The binder covered a largely acidic, helical surface of an antitoxin from the Bacteroidota/Chlorobiota group. Glutamates and aspartates lay beside two methionines there, and neighbouring loops added a phenylalanine, a proline and two arginines.

Target sequence: MDTAAITAHIELNPQVRFGKPVVKGTRTTVAEVLEMLANGMSATDIGEDFPVIGAAQVRACLLYAAYKESIVLLAAA

Starting binder, a 115-residue nanobody: QLQLVESGGGLVQAGGSMRLSCAASRNLGYYVVGWHRQAPGKQRELVAKIEYEETDYADSVKGRFTISRDNTKNTVYLQMNSLKVEDTAVYYCAAIPIGGSGSYWGQGTQVTVSS

All structures and binding effects described here were computed, not measured. Residues are numbered sequentially along each chain, not by an antibody scheme.

At the start, binder Arg26, Tyr31, Pro97, Ser101 and Tyr104 converged on target Asp49. Binder Asn27 rested on target Asn39, and binder Tyr30 on target Glu35 and Met36. Each round made swaps in the best binder so far, called the parent.

Round 1 paired Asn27 to Ser with Pro97 to Tyr, a predicted regression from the parent. Asn27 in CDR1 had touched target Asn39, and Pro97 in CDR3 had fitted against target Asp49 and Phe50. The variant could not be placed reliably, so crowding by the larger tyrosine was only one possible cause.

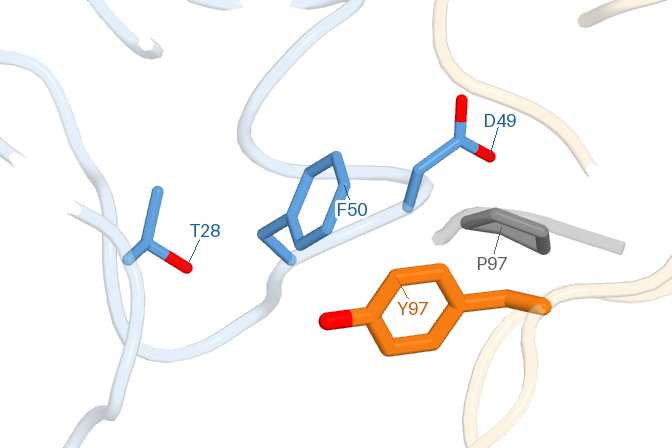
Pro97 to Tyr, overlaid on the parent's pose by target Thr28, Asp49 and Phe50, with the old side chain gray, the new orange and target residues blue. Dashes in these pictures mark polar contacts in a single prediction; the discussion ignores those that don't recur across predictions.

In round 2, the Asn27 to Leu and Tyr30 to Asn swaps were roughly neutral for predicted affinity, and the parent stayed. Leu27 touched target Glu35 as well as Asn39. Asn30 hydrogen-bonded to target Glu32 instead of Glu35, kept Met36 and reached Phe50. Binder Arg26 lost its packing against target Asp45, so gains and losses may have cancelled.

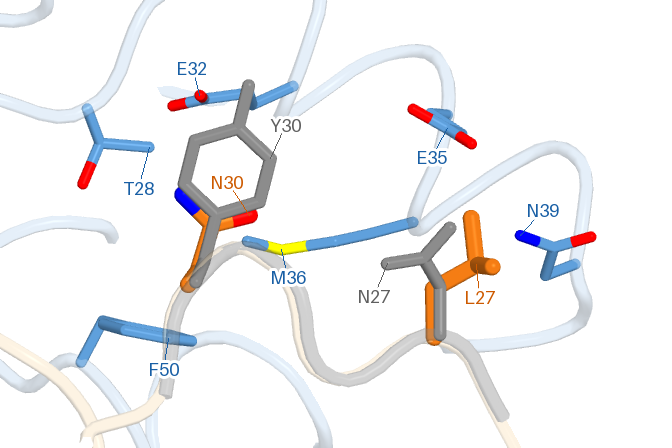
Tyr30 to Asn and Asn27 to Leu, with the parent overlaid on the new pose, near target Glu32, Glu35 and Asn39.

For modelled binding, round 3's Ile98 to Ser and Ser101 to Met were harmful. In CDR3, Ile98 had only grazed target Phe50, while Ser101 had shared a main-chain hydrogen bond with target Asp49. No dependable complex emerged, leaving the cause unclear.

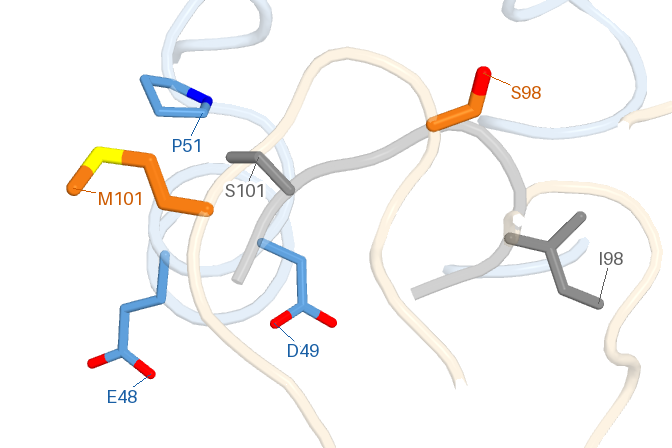
Ser101 to Met and Ile98 to Ser, with target Glu48, Asp49 and Pro51.

The call for round 4, Tyr30 to His with Gly99 to Asp, was that predicted binding rose sharply. His30 kept the hydrogen bond to target Glu35 and the contact with Met36, and added packing against Glu32. Gly99 had merely brushed target Phe50, whereas Asp99 lay against target Arg27. A compact polar ring among glutamates and an acid beside an arginine both made chemical sense, though their contributions could not be separated. This variant became the parent.

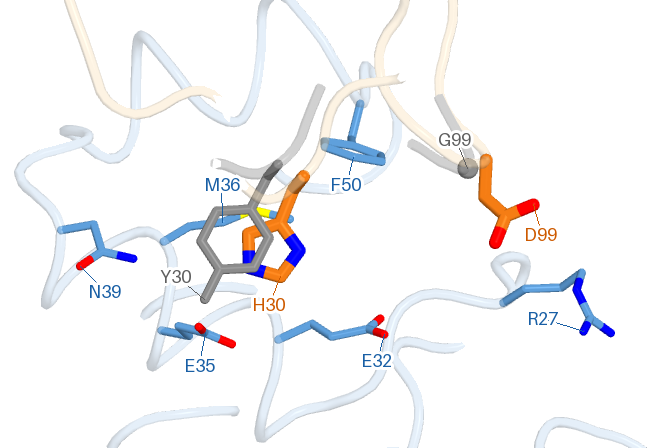
Tyr30 to His and Gly99 to Asp, with target Arg27, Glu32, Glu35 and Met36.

Round 5, His30 to Phe with Ser101 to Arg, seemed to hurt computed binding. Phe30 kept the same neighbours, but its nonpolar ring could not hydrogen-bond to target Glu35. Arg101 added contact with target Pro51, while binder Arg26 lost its salt bridge to target Asp45. The polar losses may have outweighed the new packing.

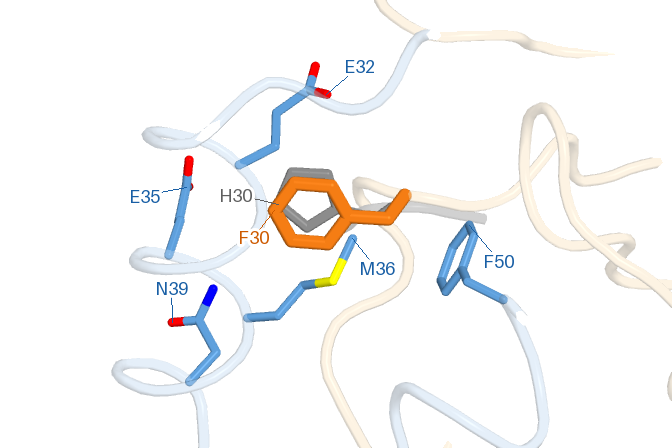
His30 to Phe beside target Glu32, Glu35 and Met36.

Under round 6's Gly29 to Thr, Tyr52 to Arg and Ser101 to Arg, the modelled interaction was favoured. In CDR2, Arg52 turned a glancing contact with target Glu32 into a salt bridge, despite the like charge of target Arg17 nearby. Arg101 kept the main-chain bond to target Asp49 and leaned on Pro51. Thr29 only skimmed the target, but binder Asn27 gained a hydrogen bond to target Asn39. All three swaps were carried forward, and in this parent Asp99 also formed a salt bridge with target Arg27.

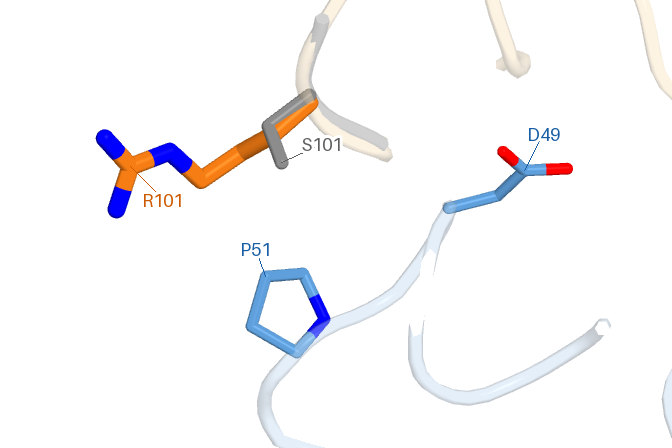
Ser101 to Arg beside target Asp49 and Pro51.

Round 7 combined His30 to Phe, Asp99 to Gly and Arg101 to Ser, a large predicted regression. The binder gave up its hydrogen bond to target Glu35, its salt bridge to target Arg27 and its contact with target Pro51. Losses at three separate spots probably added up.

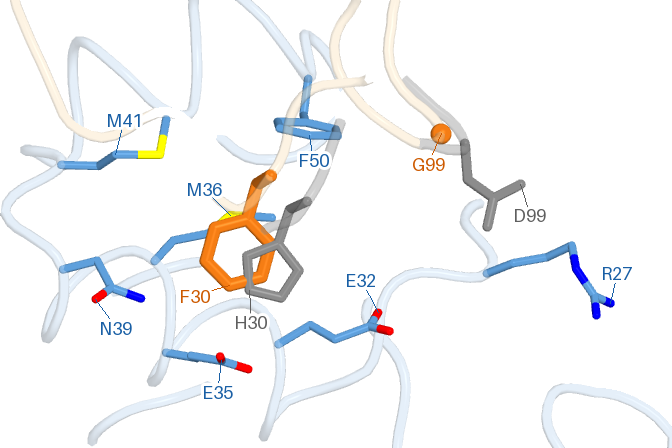
His30 to Phe and Asp99 to Gly, with target Arg27, Glu35 and Phe50.

In round 8, the Pro97 to Arg and Arg101 to Tyr swaps reduced predicted affinity. Tyr101 preserved the old contacts, and Arg97 formed a salt bridge with target Asp49, but binder Arg26 lost its own bridge to that residue. The two arginines may have competed for one carboxylate, so a new ion pair need not be a net gain.

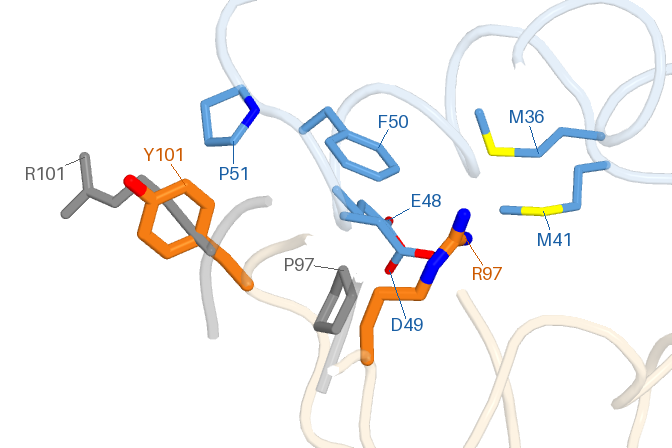
Pro97 to Arg and Arg101 to Tyr, with target Asp49, Phe50 and Pro51.

For computed binding, round 9's His30 to Phe, Val33 to Thr and Asp99 to Gly were detrimental. Binder position 33 made no lasting target contact in either form. The likelier causes were the missing hydrogen bond to target Glu35 and the missing salt bridge to target Arg27.

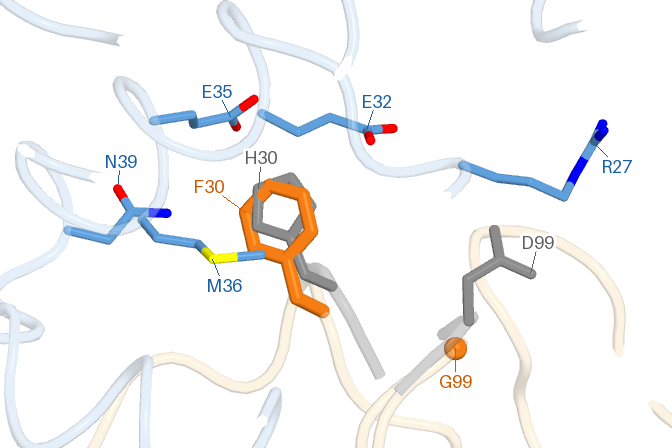
His30 to Phe and Asp99 to Gly near target Arg27, Glu32 and Glu35.

For round 10, Val32 to Ser with Val33 to Thr, the prediction was that binding went up. Neither CDR1 position steadily touched the target before or after, so contacts did not explain the gain. The more polar side chains may have influenced how the loop sat. Both swaps joined the parent.

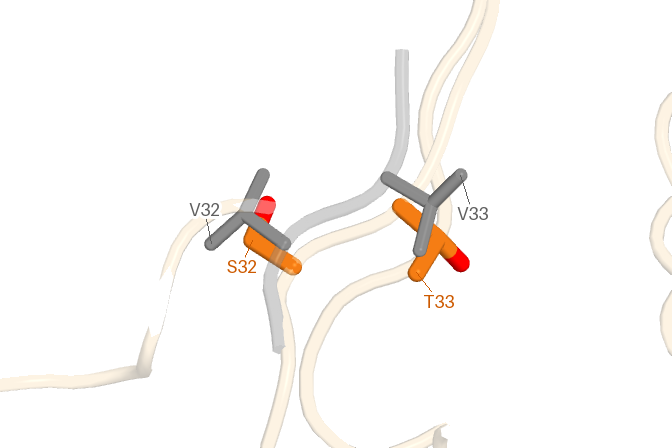
Val32 to Ser and Val33 to Thr, with no target residue near enough to draw.

Round 11, with His30 to Arg, Arg52 to Lys and Arg101 to Tyr, appeared to hurt modelled binding badly. Arg30 paired with target Glu32 but abandoned Glu35, while Lys52 lost the bridge to Glu32. Both cations sat near target Arg17, suggesting repulsion even on this mostly acidic surface. Tyr101 retained the earlier contacts.

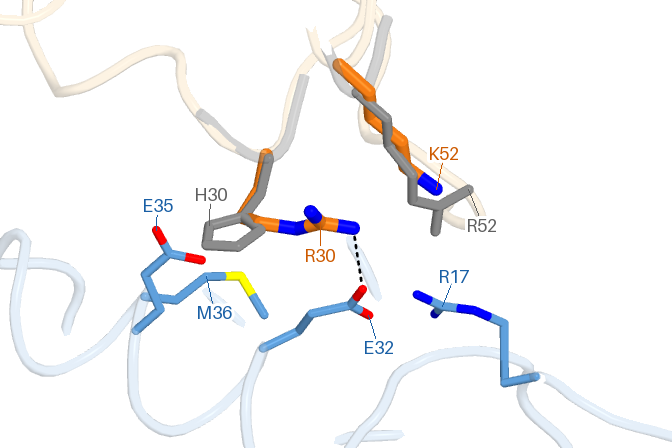
His30 to Arg and Arg52 to Lys, with target Arg17, Glu32 and Glu35.

With round 12's Arg26 to Gly, Tyr31 to Trp and Arg101 to Asn, the predicted interaction was strongly disfavoured. Arg26 had bridged target Asp45 and Asp49, and Tyr31 had hydrogen-bonded to the latter. The variant's placement was uncertain, but glycine has no charged side chain and tryptophan no hydroxyl to reproduce those contacts.

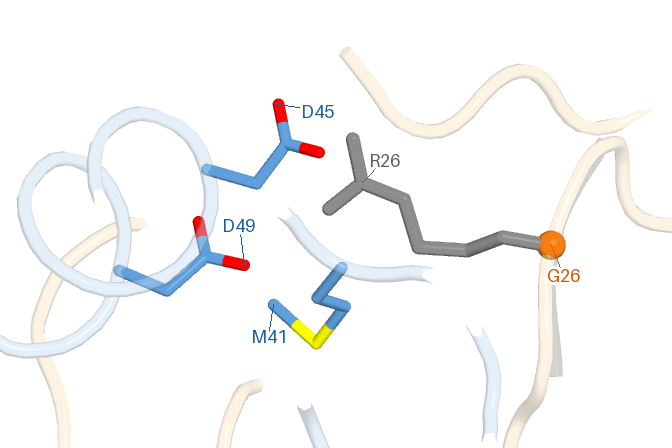
Arg26 to Gly, overlaid on the parent's pose by target Met41, Asp45 and Asp49.

Round 13 brought Pro97 to Gln and Asp99 to Asn, a long step back in computed binding. Gln97 gained a hydrogen bond to target Asp49, but Asn99 left target Arg27 for Phe50, and binder His30 lost its bond to target Glu35. Since asparagine is about the size of aspartate, charge may have been what counted at position 99.

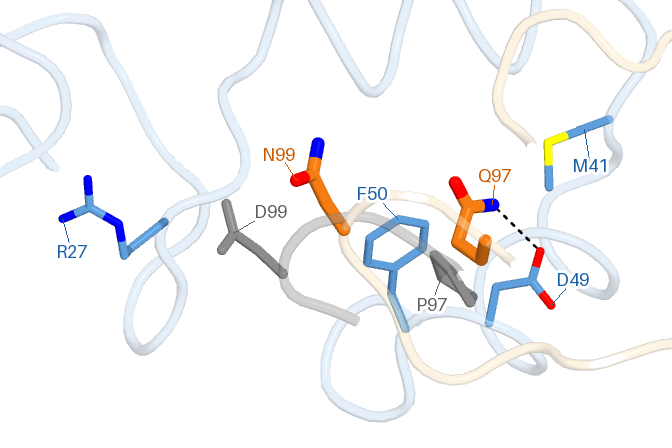
Pro97 to Gln and Asp99 to Asn, with target Arg27, Asp49 and Phe50.

In round 14, the His30 to Tyr and Asp99 to Gly swaps greatly reduced expected affinity. They undid round 4, yet here Tyr30 matched histidine's contacts, including the hydrogen bond to target Glu35. That pointed toward the lost salt bridge with target Arg27, although binder Asn27 also lost its hydrogen bond to target Asn39.

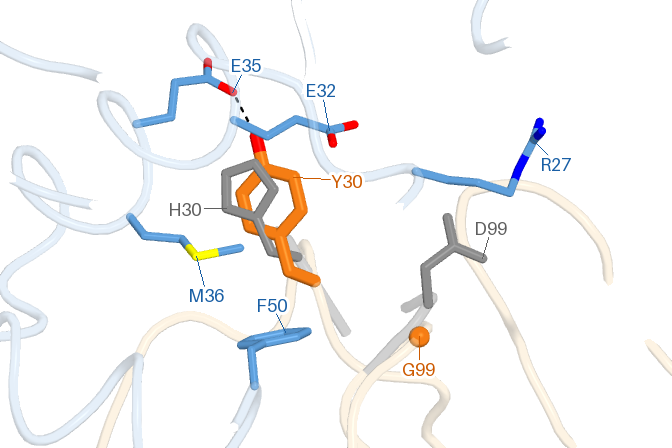
His30 to Tyr and Asp99 to Gly, with target Arg27, Glu35 and Met36.

For predicted binding, round 15's Arg26 to Lys, Asn27 to His and Arg101 to Phe were very harmful. Lys26 held target Asp45 but not Asp49 or Met41, perhaps because a single amine spans less than arginine's broad guanidinium. His27 touched target Asn39 without a hydrogen bond, and binder His30 lost its bond to target Glu35. Phe101 kept the existing contacts.

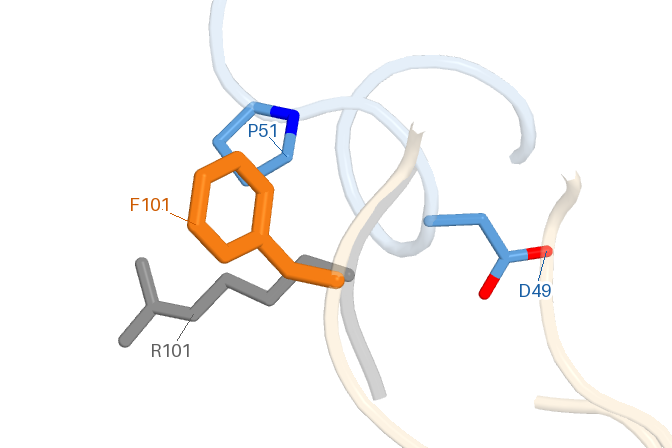
Arg101 to Phe beside target Asp49 and Pro51.

The call for round 16, with His30 to Tyr, Arg52 to Glu and Tyr104 to Asn, was that modelled binding fell steeply. No trustworthy arrangement was found. In the parent's geometry, Glu52 would have faced target Glu32 with a like charge, and the short Asn104 might not have reached target Asp49 as tyrosine had.

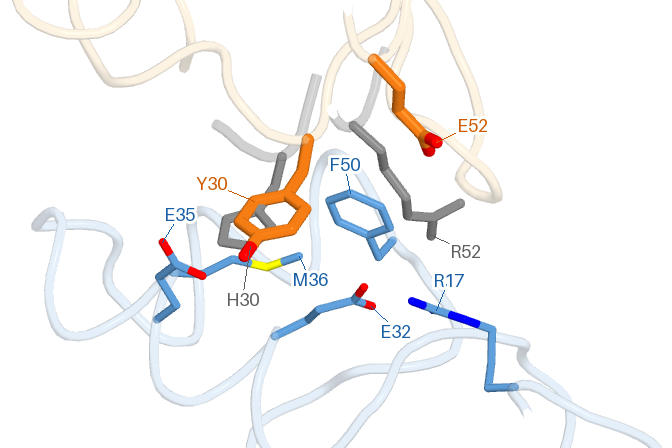
His30 to Tyr and Arg52 to Glu, with target Arg17, Glu32 and Glu35.

Round 17, Pro97 to Asn with Tyr104 to Trp, looked very damaging to predicted binding. Both original residues had pressed against target Asp49, with Tyr104 also hydrogen-bonding to it. Losing proline's rigidity or tyrosine's hydroxyl could have mattered, but the complex was too uncertain to tell.

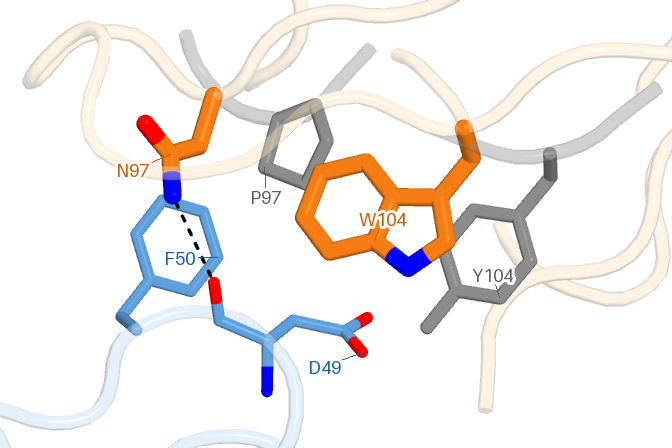
Pro97 to Asn and Tyr104 to Trp beside target Asp49 and Phe50.

Under round 18's Arg52 to Asn, Asp99 to Tyr and Gly100 to Phe, the computed interaction was heavily disfavoured. The swaps removed the charged partners of target Glu32 and Arg27, and put a bulky ring where glycine had skimmed target Asp49 and Phe50. With no clear binding mode, lost charge pairing and crowding both remained plausible.

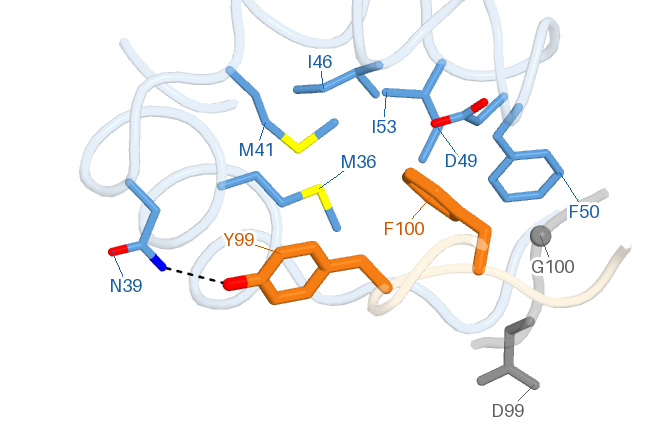
Gly100 to Phe and Asp99 to Tyr, with target Met36, Met41, Asp49 and Phe50.

Round 19 joined Pro97 to Tyr with Asp99 to Gly, a severe predicted regression. It removed the proline that had rested on target Asp49 and Phe50, and the acid that had paired with target Arg27. As in round 1, which also carried Tyr97, the binder could not be positioned with confidence.

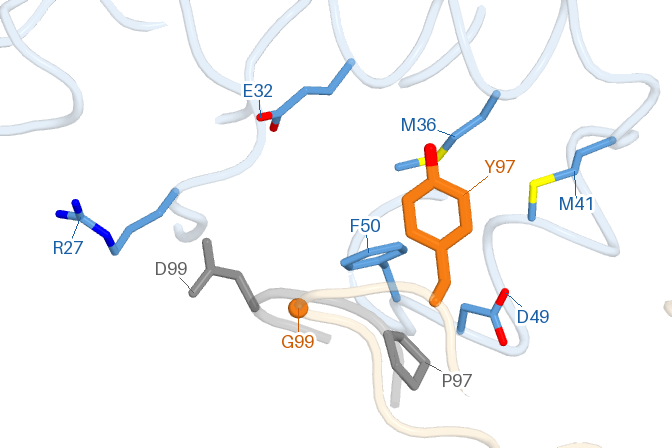
Pro97 to Tyr and Asp99 to Gly, with target Arg27, Asp49 and Phe50.

The best design was the parent made in round 10, carrying Gly29 to Thr, Tyr30 to His, Val32 to Ser, Val33 to Thr, Tyr52 to Arg, Gly99 to Asp and Ser101 to Arg. It was predicted to bind far better than the start, with a confidently modelled interface.

Final sequence: QLQLVESGGGLVQAGGSMRLSCAASRNLTHYSTGWHRQAPGKQRELVAKIEREETDYADSVKGRFTISRDNTKNTVYLQMNSLKVEDTAVYYCAAIPIDGRGSYWGQGTQVTVSS

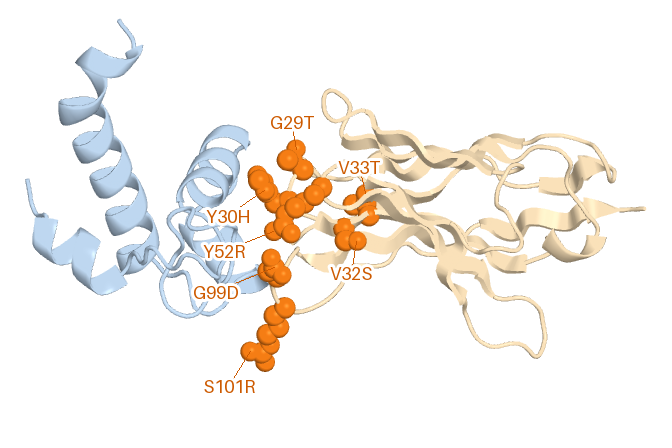
The final complex, with the target pale blue, the binder pale orange and side chains that differ from the start as orange spheres.

The predictions favoured a binder that surrounded target Asp49, using arginine at 26 to bridge it and Asp45, tyrosines at 31 and 104 for hydrogen bonds, and proline at 97 for packing. Binder position 101 bonded to the same aspartate through its main chain, and a large side chain there, arginine in the best design, also reached target Pro51. Elsewhere they favoured asparagine at 27 for target Asn39, histidine at 30 for target Glu35, arginine at 52 for target Glu32 and aspartate at 99 for target Arg27. Small polar residues at binder positions 32 and 33 helped as a pair without steady contact.

Because swaps always came in groups, these single-position preferences remain inferences. The predictions argued against removing the acid at 99, replacing the binder's Pro97, Arg26 or Arg52, putting phenylalanine at 30, or adding more positive charge near target Arg17. They favoured charges matched to their local partners, including a negative one on this largely acidic target.